Designing a minibinder for a DUF4031 domain-containing protein

The target is a bacterial DUF4031 domain-containing protein, possibly one domain of it. Its site spans strands, loops and helices, mixing histidines, arginines and lysines with methionines and leucines.

Target sequence: MSVYVDNPRHPLTHRGRRMKMCHMVADSYEEMHDMASKLGVRRYFQDHPKHPHYDICASNREKAISLGAVPVDSKTLLMKSKALIR

Starting binder, 73 residues: DDDDEDEIQDEFQEAFQELRKPIQAAKDPEELEKAIAYLQEQSQSNPDNSWIVAFLYSEVQLLFQLFEEEEEE

Modelled complex:
């Protein structure tokens, strides 16, 4: 019963602004979508056929951690997303 | 600001979905390599998309690890 986020390692630059994005998954779709609703990021769901996940910015990652999400490395996150498919 | 990051993400959500399609369709490492070539071409052709391509390229690298682990099992 956990939500996972990885590290925001990929700087994106747009019009002189920088941001970093990462991924969010959970042990179940219910937990994953519930956290996304709390963050207001439900629209960013990637219904990936092999790796369902959310793309979230660094600020939303910090909010997720404050709400109980567990920081993991990206390999672990991908394995968790694969496990959601069953 | 948090709002600014979400706003930037919203502006490019459609491009994310388009550029991500070859990655989502890839069934093996060879198809994933073709997705990399597509992303590199998009970066050269569309400078405004180059930062999206950089993000998706790192995602592709992680997927290579996943495919290798599946084949090693």
């Amino acid at each position: 019963m956990s939500v996972y986020v990885d590290n925001p390692r990929h700087p994106l630059t747009h019009r002189g602004r920088r941001m970093k994005m990462c991924h969010m998954v959970a042990d179940s779709y219910e937990e994953m979508h519930d956290m996304a609703s709390k963050l207001g990021v439900r629209r960013y769901f990637q219904d990936h056929p092999k790796h369902p996940h959310y793309d979230i910015c660094a600020s939303n990652r910090e909010k997720a951690i404050s709400l109980g999400a567990v920081p993991v490395d990206s390999k672990t996150l991908l394995m968790k997303s694969k496990a959601l498919i069953r | 600001d948090d709002d600014d990051e979400d706003e930037i993400q919203d502006e490019f959500q459609e491009a994310f979905q388009e550029l991500r399609k070859p990655i989502q369709a890839a069934k093996d490492p060879e198809e994933l390599e073709k997705a990399i070539a597509y992303l590199q071409e998009q970066s050269q052709s569309n400078p405004d998309n180059s930062w999206i391509v950089a993000f998706l390229y790192s995602e592709v690298q992680l997927l290579f690890q996943l495919f290798e682990e599946e084949e090693e099992e």

All structures and outcomes here are computed predictions, untested by experiment. Each variant is compared with the parent sequence, the best design so far. Residues are the binder's unless identified as the target's.

1. Should p.Ile8Val + p.Lys27Glu + p.Gln65Leu + p.Glu70Gln be expected to bind worse than the parent sequence? No, predicted binding is about the same, and the parent stays. The smaller Val8 keeps the target's Arg17 and Met19 but loses its His14, while neutral Gln70 gives up a salt bridge to target Lys82. Positions 27 and 65 had little contact to lose.

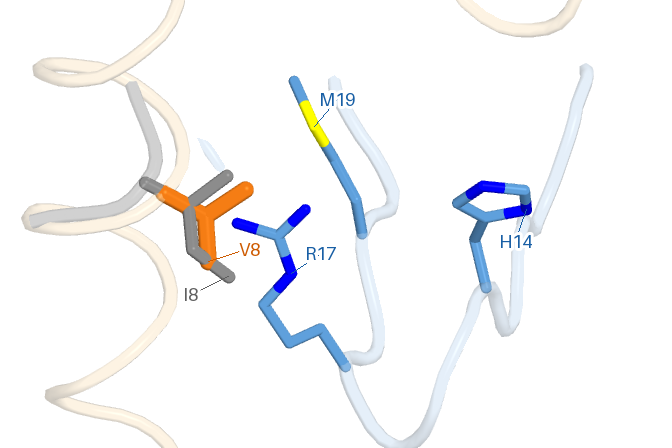
The p.Ile8Val site, with the old side chain gray, the new one orange, and target His14, Arg17 and Met19 blue. In every panel, a dashed line is a polar contact in that particular model; the text goes by what most predictions agree on, which may be fewer bonds.

2. Does p.Phe12Met + p.Glu59Ile bring stronger predicted binding? No, modelled binding weakens. Phe12 only grazed target His14, and Glu59 sat near the like-charged target Asp55. Those contacts do not explain the loss, and the variant cannot be placed reliably.

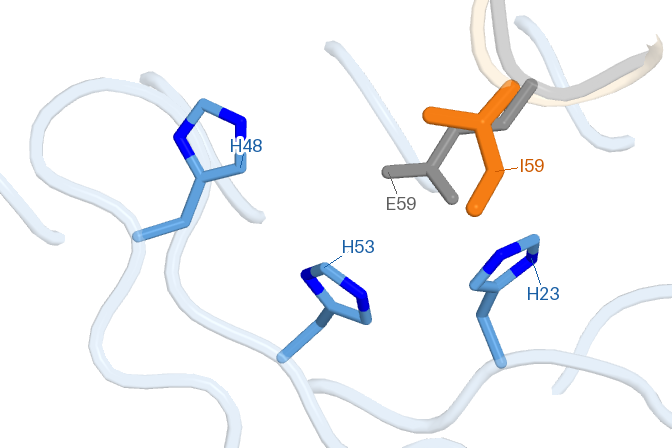
The p.Glu59Ile mutation, overlaid on the earlier pose, with target His23, His48 and His53.

3. How does p.Ile8Thr + p.Phe55Met change binding? It erodes predicted binding. Ile8 lay against the target's His14, Arg17 and Met19, and Phe55 against its Leu12, Met21 and His23. No dependable pose emerges, but a polar threonine and a lost ring may cover this partly nonpolar surface less well.

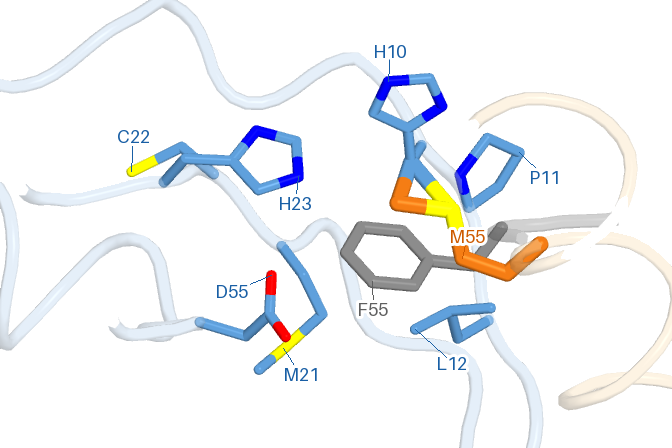
The p.Phe55Met mutation among target His10, Leu12, Met21 and His23.

4. Is p.Asp10Leu + p.Leu62Gln expected to bind worse? Yes, it is predicted to fall below the parent sequence. Asp10 formed a salt bridge with target Arg43 and a hydrogen bond with target Tyr44, neither possible for a leucine side chain. Leu62 rested on target Ser74. The new arrangement is uncertain.

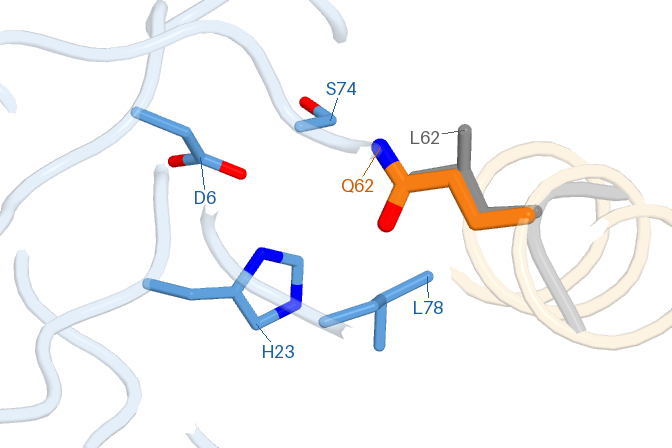
The p.Leu62Gln mutation, overlaid on the earlier pose, with target His23, Ser74 and Leu78.

5. Does p.Gln9Tyr + p.Trp51Leu strengthen modelled binding? No, predicted binding weakens. Gln9 hydrogen-bonded to the backbone of target Asp55, and Trp51 covered target Leu12 and His14. Tyrosine may fit poorly and leucine may cover less, though there is no trustworthy pose to check.

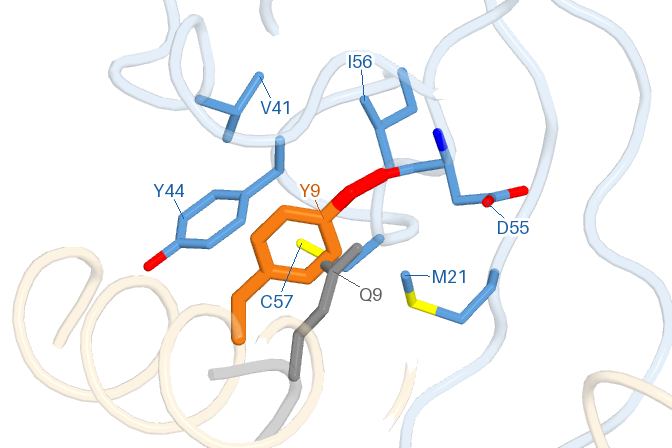
The p.Gln9Tyr mutation beside target Met21, Tyr44 and Asp55.

6. What does p.Leu62Ala + p.Leu63Arg do to binding? It lowers predicted binding. The leucines touched target Ser74 and His51, respectively. The new contacts are unresolved, but alanine offers less surface, and arginine may be unwelcome at a site rich in positive charge.

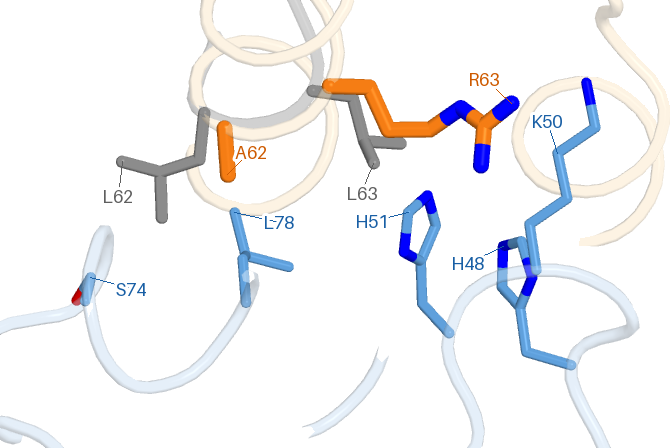
The p.Leu62Ala + p.Leu63Arg pair, overlaid on the earlier pose, with target Lys50, His51, Ser74 and Leu78.

7. Should we expect p.Arg20Tyr + p.Gln65Tyr to bind worse? No, it is predicted to bind better and becomes the parent sequence. Position 20 trades a salt bridge to target Asp55 and a hydrogen bond to target Gln46 for ring packing against target Gln46 and His48. Where Gln65 only brushed the target's Lys75, Tyr65 lies against its Lys75, Leu78 and Met79. Broader packing by either ring, or both, may explain the gain.

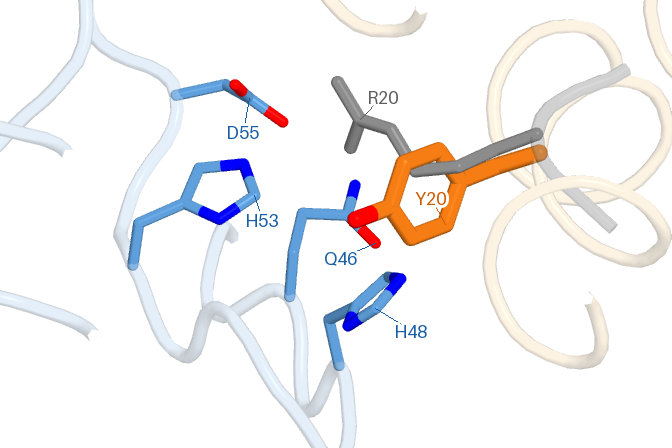
The p.Arg20Tyr mutation with target Gln46, His48, His53 and Asp55.

8. Does p.Glu11Met + p.Ala54His + p.Leu63Arg + p.Leu66Phe bring stronger predicted binding? No, computed binding weakens greatly. Glu11 hydrogen-bonded to target His14, and Ala54 skimmed target His10. Leu63 met the target's His48 and His51, and Leu66 its Lys50, Leu78 and Lys82. With no reliable pose, crowding and a lost hydrogen bond are only plausible causes.

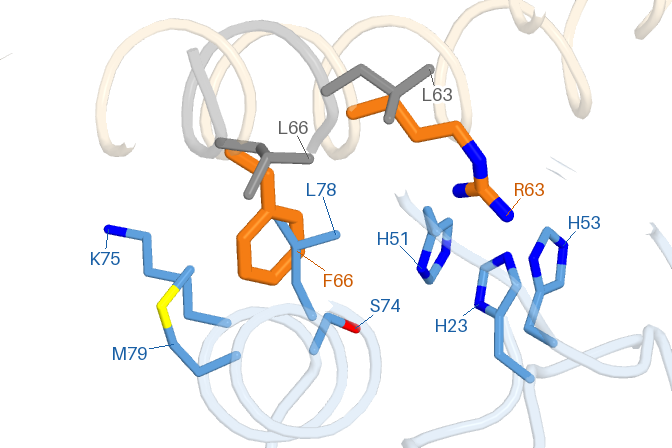
The p.Leu63Arg + p.Leu66Phe pair, overlaid on the earlier pose, with target His51, His53 and Leu78.

9. How does p.Glu11Asp + p.Gln24Lys affect binding? It leaves predicted binding about level, and the parent stays. Position 11 swaps its hydrogen bond to target His14 for a salt bridge to target Arg17. Lys24 lies along target Asp47, His48 and Pro49 but lacks glutamine's hydrogen bond to the target backbone. These exchanges may cancel.

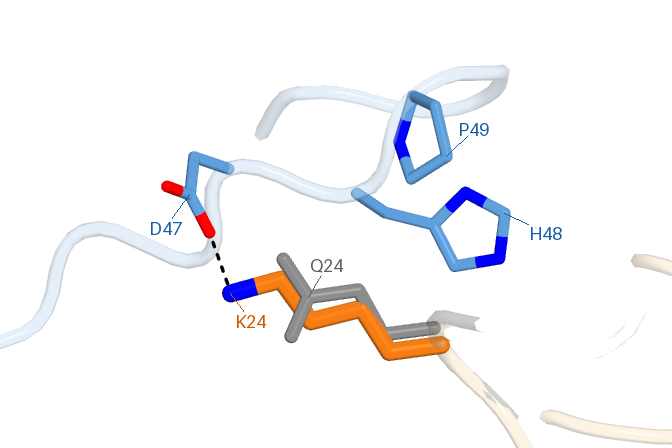
The p.Gln24Lys mutation beside target Asp47, His48 and Pro49.

10. Is p.Asp3Ile + p.Phe55His expected to bind worse? Yes, it is modelled as weaker than the parent sequence. His55 keeps phenylalanine's contact with target Met21 but loses target His23, while position 3 gains only glancing contacts. A smaller, more polar ring may suit this patch less well.

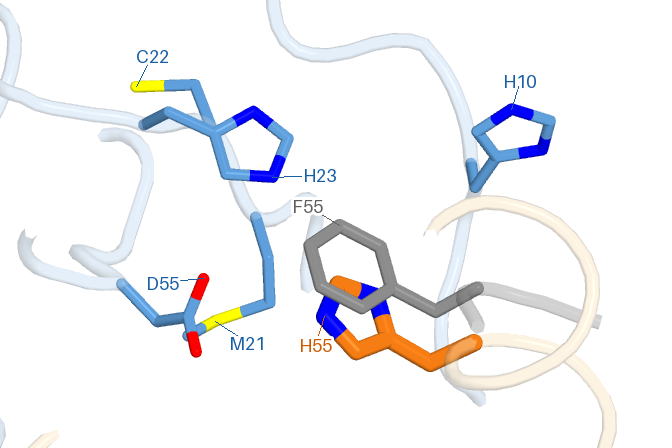
The p.Phe55His mutation with target His10, Met21 and His23.

11. Does p.Ile8Phe + p.Leu62Met strengthen predicted binding? No, it roughly matches the parent sequence, which stays. Phe8 adds target Leu12 and Arg18 to isoleucine's contacts, and Met62 exchanges target Ser74 for target His23. Hydrogen bonds from Glu5 to the target's Ser59 backbone and from Asp6 to target Asn60 disappear, perhaps offsetting the added packing.

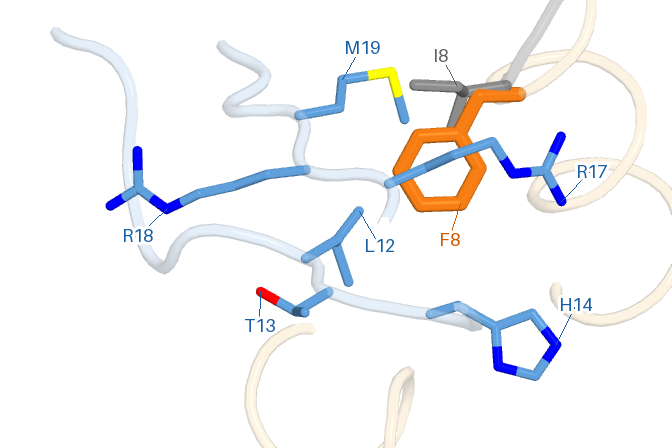
The p.Ile8Phe mutation among target Leu12, His14, Arg17, Arg18 and Met19.

12. What does p.Glu5Ala + p.Gln13Ala do to binding? It erodes predicted binding. Ala5 still touches target Met19 and Cys57 but loses glutamate's hydrogen bonds to target Ser59, and Ala13 no longer reaches target Tyr44. The longer polar side chains probably help anchor the first helix.

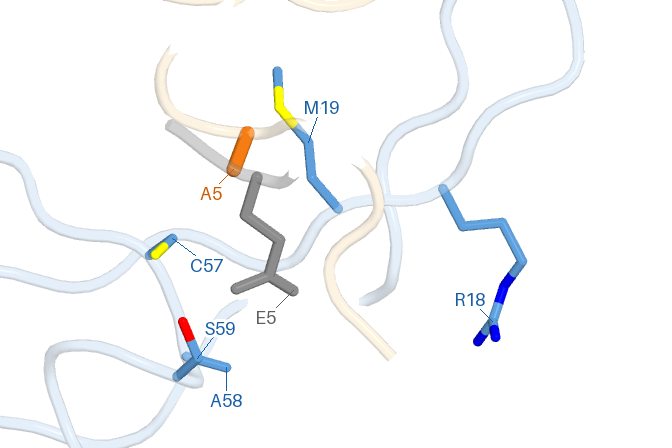
The p.Glu5Ala mutation beside target Met19, Cys57 and Ser59.

13. Should we expect p.Asp4Ser + p.Asp6Glu + p.Ile8Phe + p.Trp51Phe to bind worse? No, it is predicted to bind far better and becomes the parent sequence. The longer Glu6 keeps aspartate's hydrogen bonds and adds a salt bridge to target Arg43. Phe8 gains target Arg18, and Phe51 spreads over target Leu12, Thr13 and His14, where tryptophan met only the leucine. Ser4 remains marginal, while the unchanged Asp48 now pairs with target Arg15. Charge pairing and aromatic packing may act together, since Phe8 brought no net gain in variant 11.

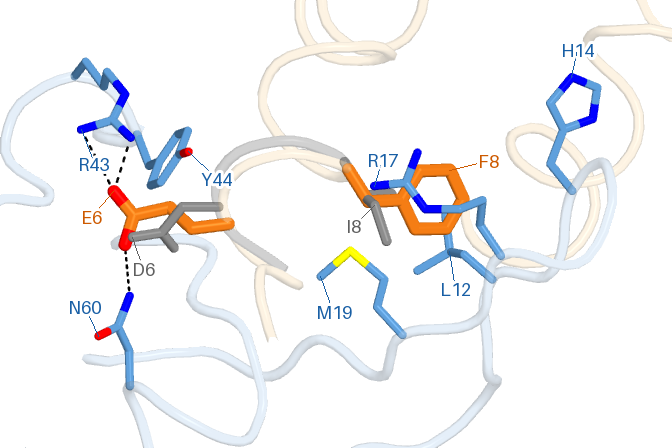
The p.Asp6Glu + p.Ile8Phe pair with target His14, Arg17, Met19, Arg43, Tyr44 and Asn60.

14. Does p.Gln9Met + p.Leu19Tyr + p.Ala54Thr + p.Leu62Ile bring stronger modelled binding? No, predicted binding falls sharply. Met9 still meets target Met21 and Tyr44 but cannot replace glutamine's hydrogen bond to the target's Asp55 backbone. Thr54 loses target His10, Ile62 loses target Arg9 and Ser74, and position 19 stays off the interface. Glu6 also loses its salt bridge, so the damage may be spread out.

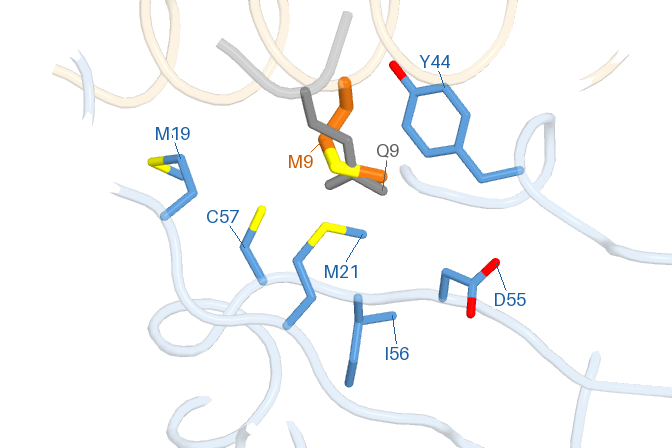
The p.Gln9Met mutation among target Met21, Tyr44, Asp55 and Cys57.

15. How does p.Asp48Glu + p.Phe51Ala + p.Phe55Met + p.Glu59Gln change binding? It greatly erodes predicted binding. Glu48 loses the salt bridge to target Arg15, Ala51 hardly reaches the strand its ring covered, and Met55 loses target His10 and Leu12. Gln59 removes a like charge near target Asp55 and hydrogen-bonds to target His23 and His53, apparently too little to compensate.

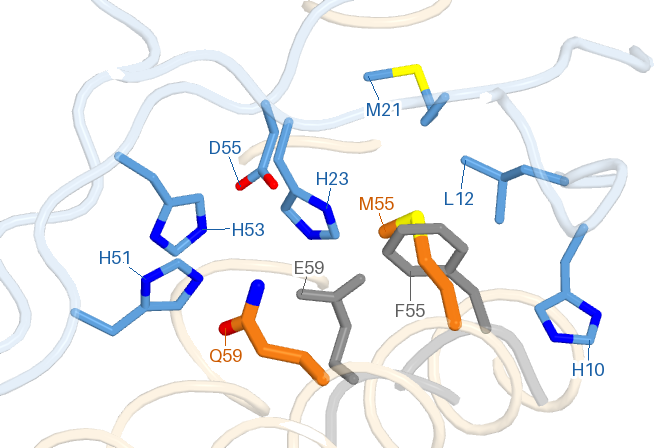
The p.Phe55Met + p.Glu59Gln pair with target Leu12, Met21, His23, His53 and Asp55.

16. Is p.Gln24Lys + p.Glu69Thr expected to bind worse? No, it is predicted to bind better and becomes the parent sequence. Lys24 replaces a hydrogen bond to the backbone of target Asp47 with a salt bridge to its side chain, and touches target His48. The Thr69 backbone hydrogen-bonds to target Lys82, which glutamate only grazed. Lys24 formed no such bridge in variant 9, so any benefit from it may depend on context.

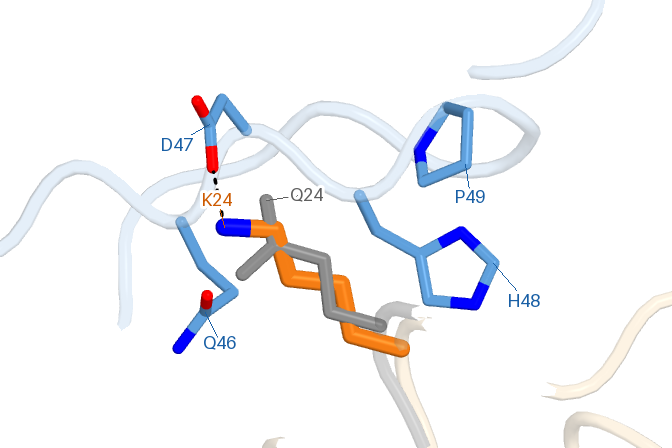
The p.Gln24Lys mutation with target Gln46, Asp47, His48 and Pro49.

17. Does p.Gln9Met + p.Ser58Asp strengthen predicted binding? No, modelled binding weakens greatly. Asp58 turns faint contacts into a salt bridge with target Arg9 and a hydrogen bond with target His10. However, Met9 again loses the bond to target Asp55, and Glu5 and Glu6 lose hydrogen bonds to target Ser59 and Tyr44, respectively. This suggests that Gln9 helps seat the first helix.

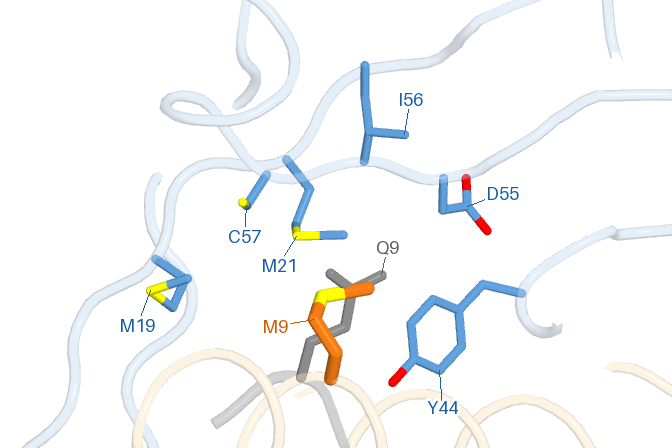
The p.Gln9Met mutation beside target Met19, Met21, Tyr44 and Asp55.

The best design is variant 16, which also carries the mutations of variants 7 and 13. It has a confidently modelled interface and is predicted to bind far better than the start.

Final sequence: DDDSEEEFQDEFQEAFQELYKPIKAAKDPEELEKAIAYLQEQSQSNPDNSFIVAFLYSEVQLLFYLFETEEEE

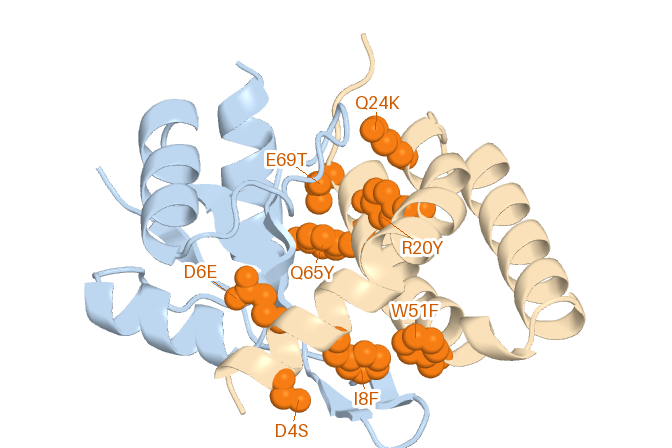
The final complex, with the target pale blue, the binder pale orange and side chains that differ from the start as orange spheres.

What does this target want from a binder? Mutations always came in groups, so individual roles are inferred. On the first helix, the predictions favor polar anchors: Glu5 at target Ser59, Glu6 and Asp10 at target Arg43, and Gln9 at the target's Asp55 backbone. They favor phenylalanines at 8, 51 and 55 over the target's Leu12, Met19 and Met21, and tyrosines at 20 and 65 against its His48 and Lys75. Leucines remain at 62, 63 and 66, while Lys24 and Asp48 complement target Asp47 and Arg15.

The predictions argue against making the polar anchors nonpolar, replacing Phe55 with methionine or histidine, removing the ring at 51, or placing arginine at 63. They favor adding contacts while keeping the first helix's hydrogen bonds intact.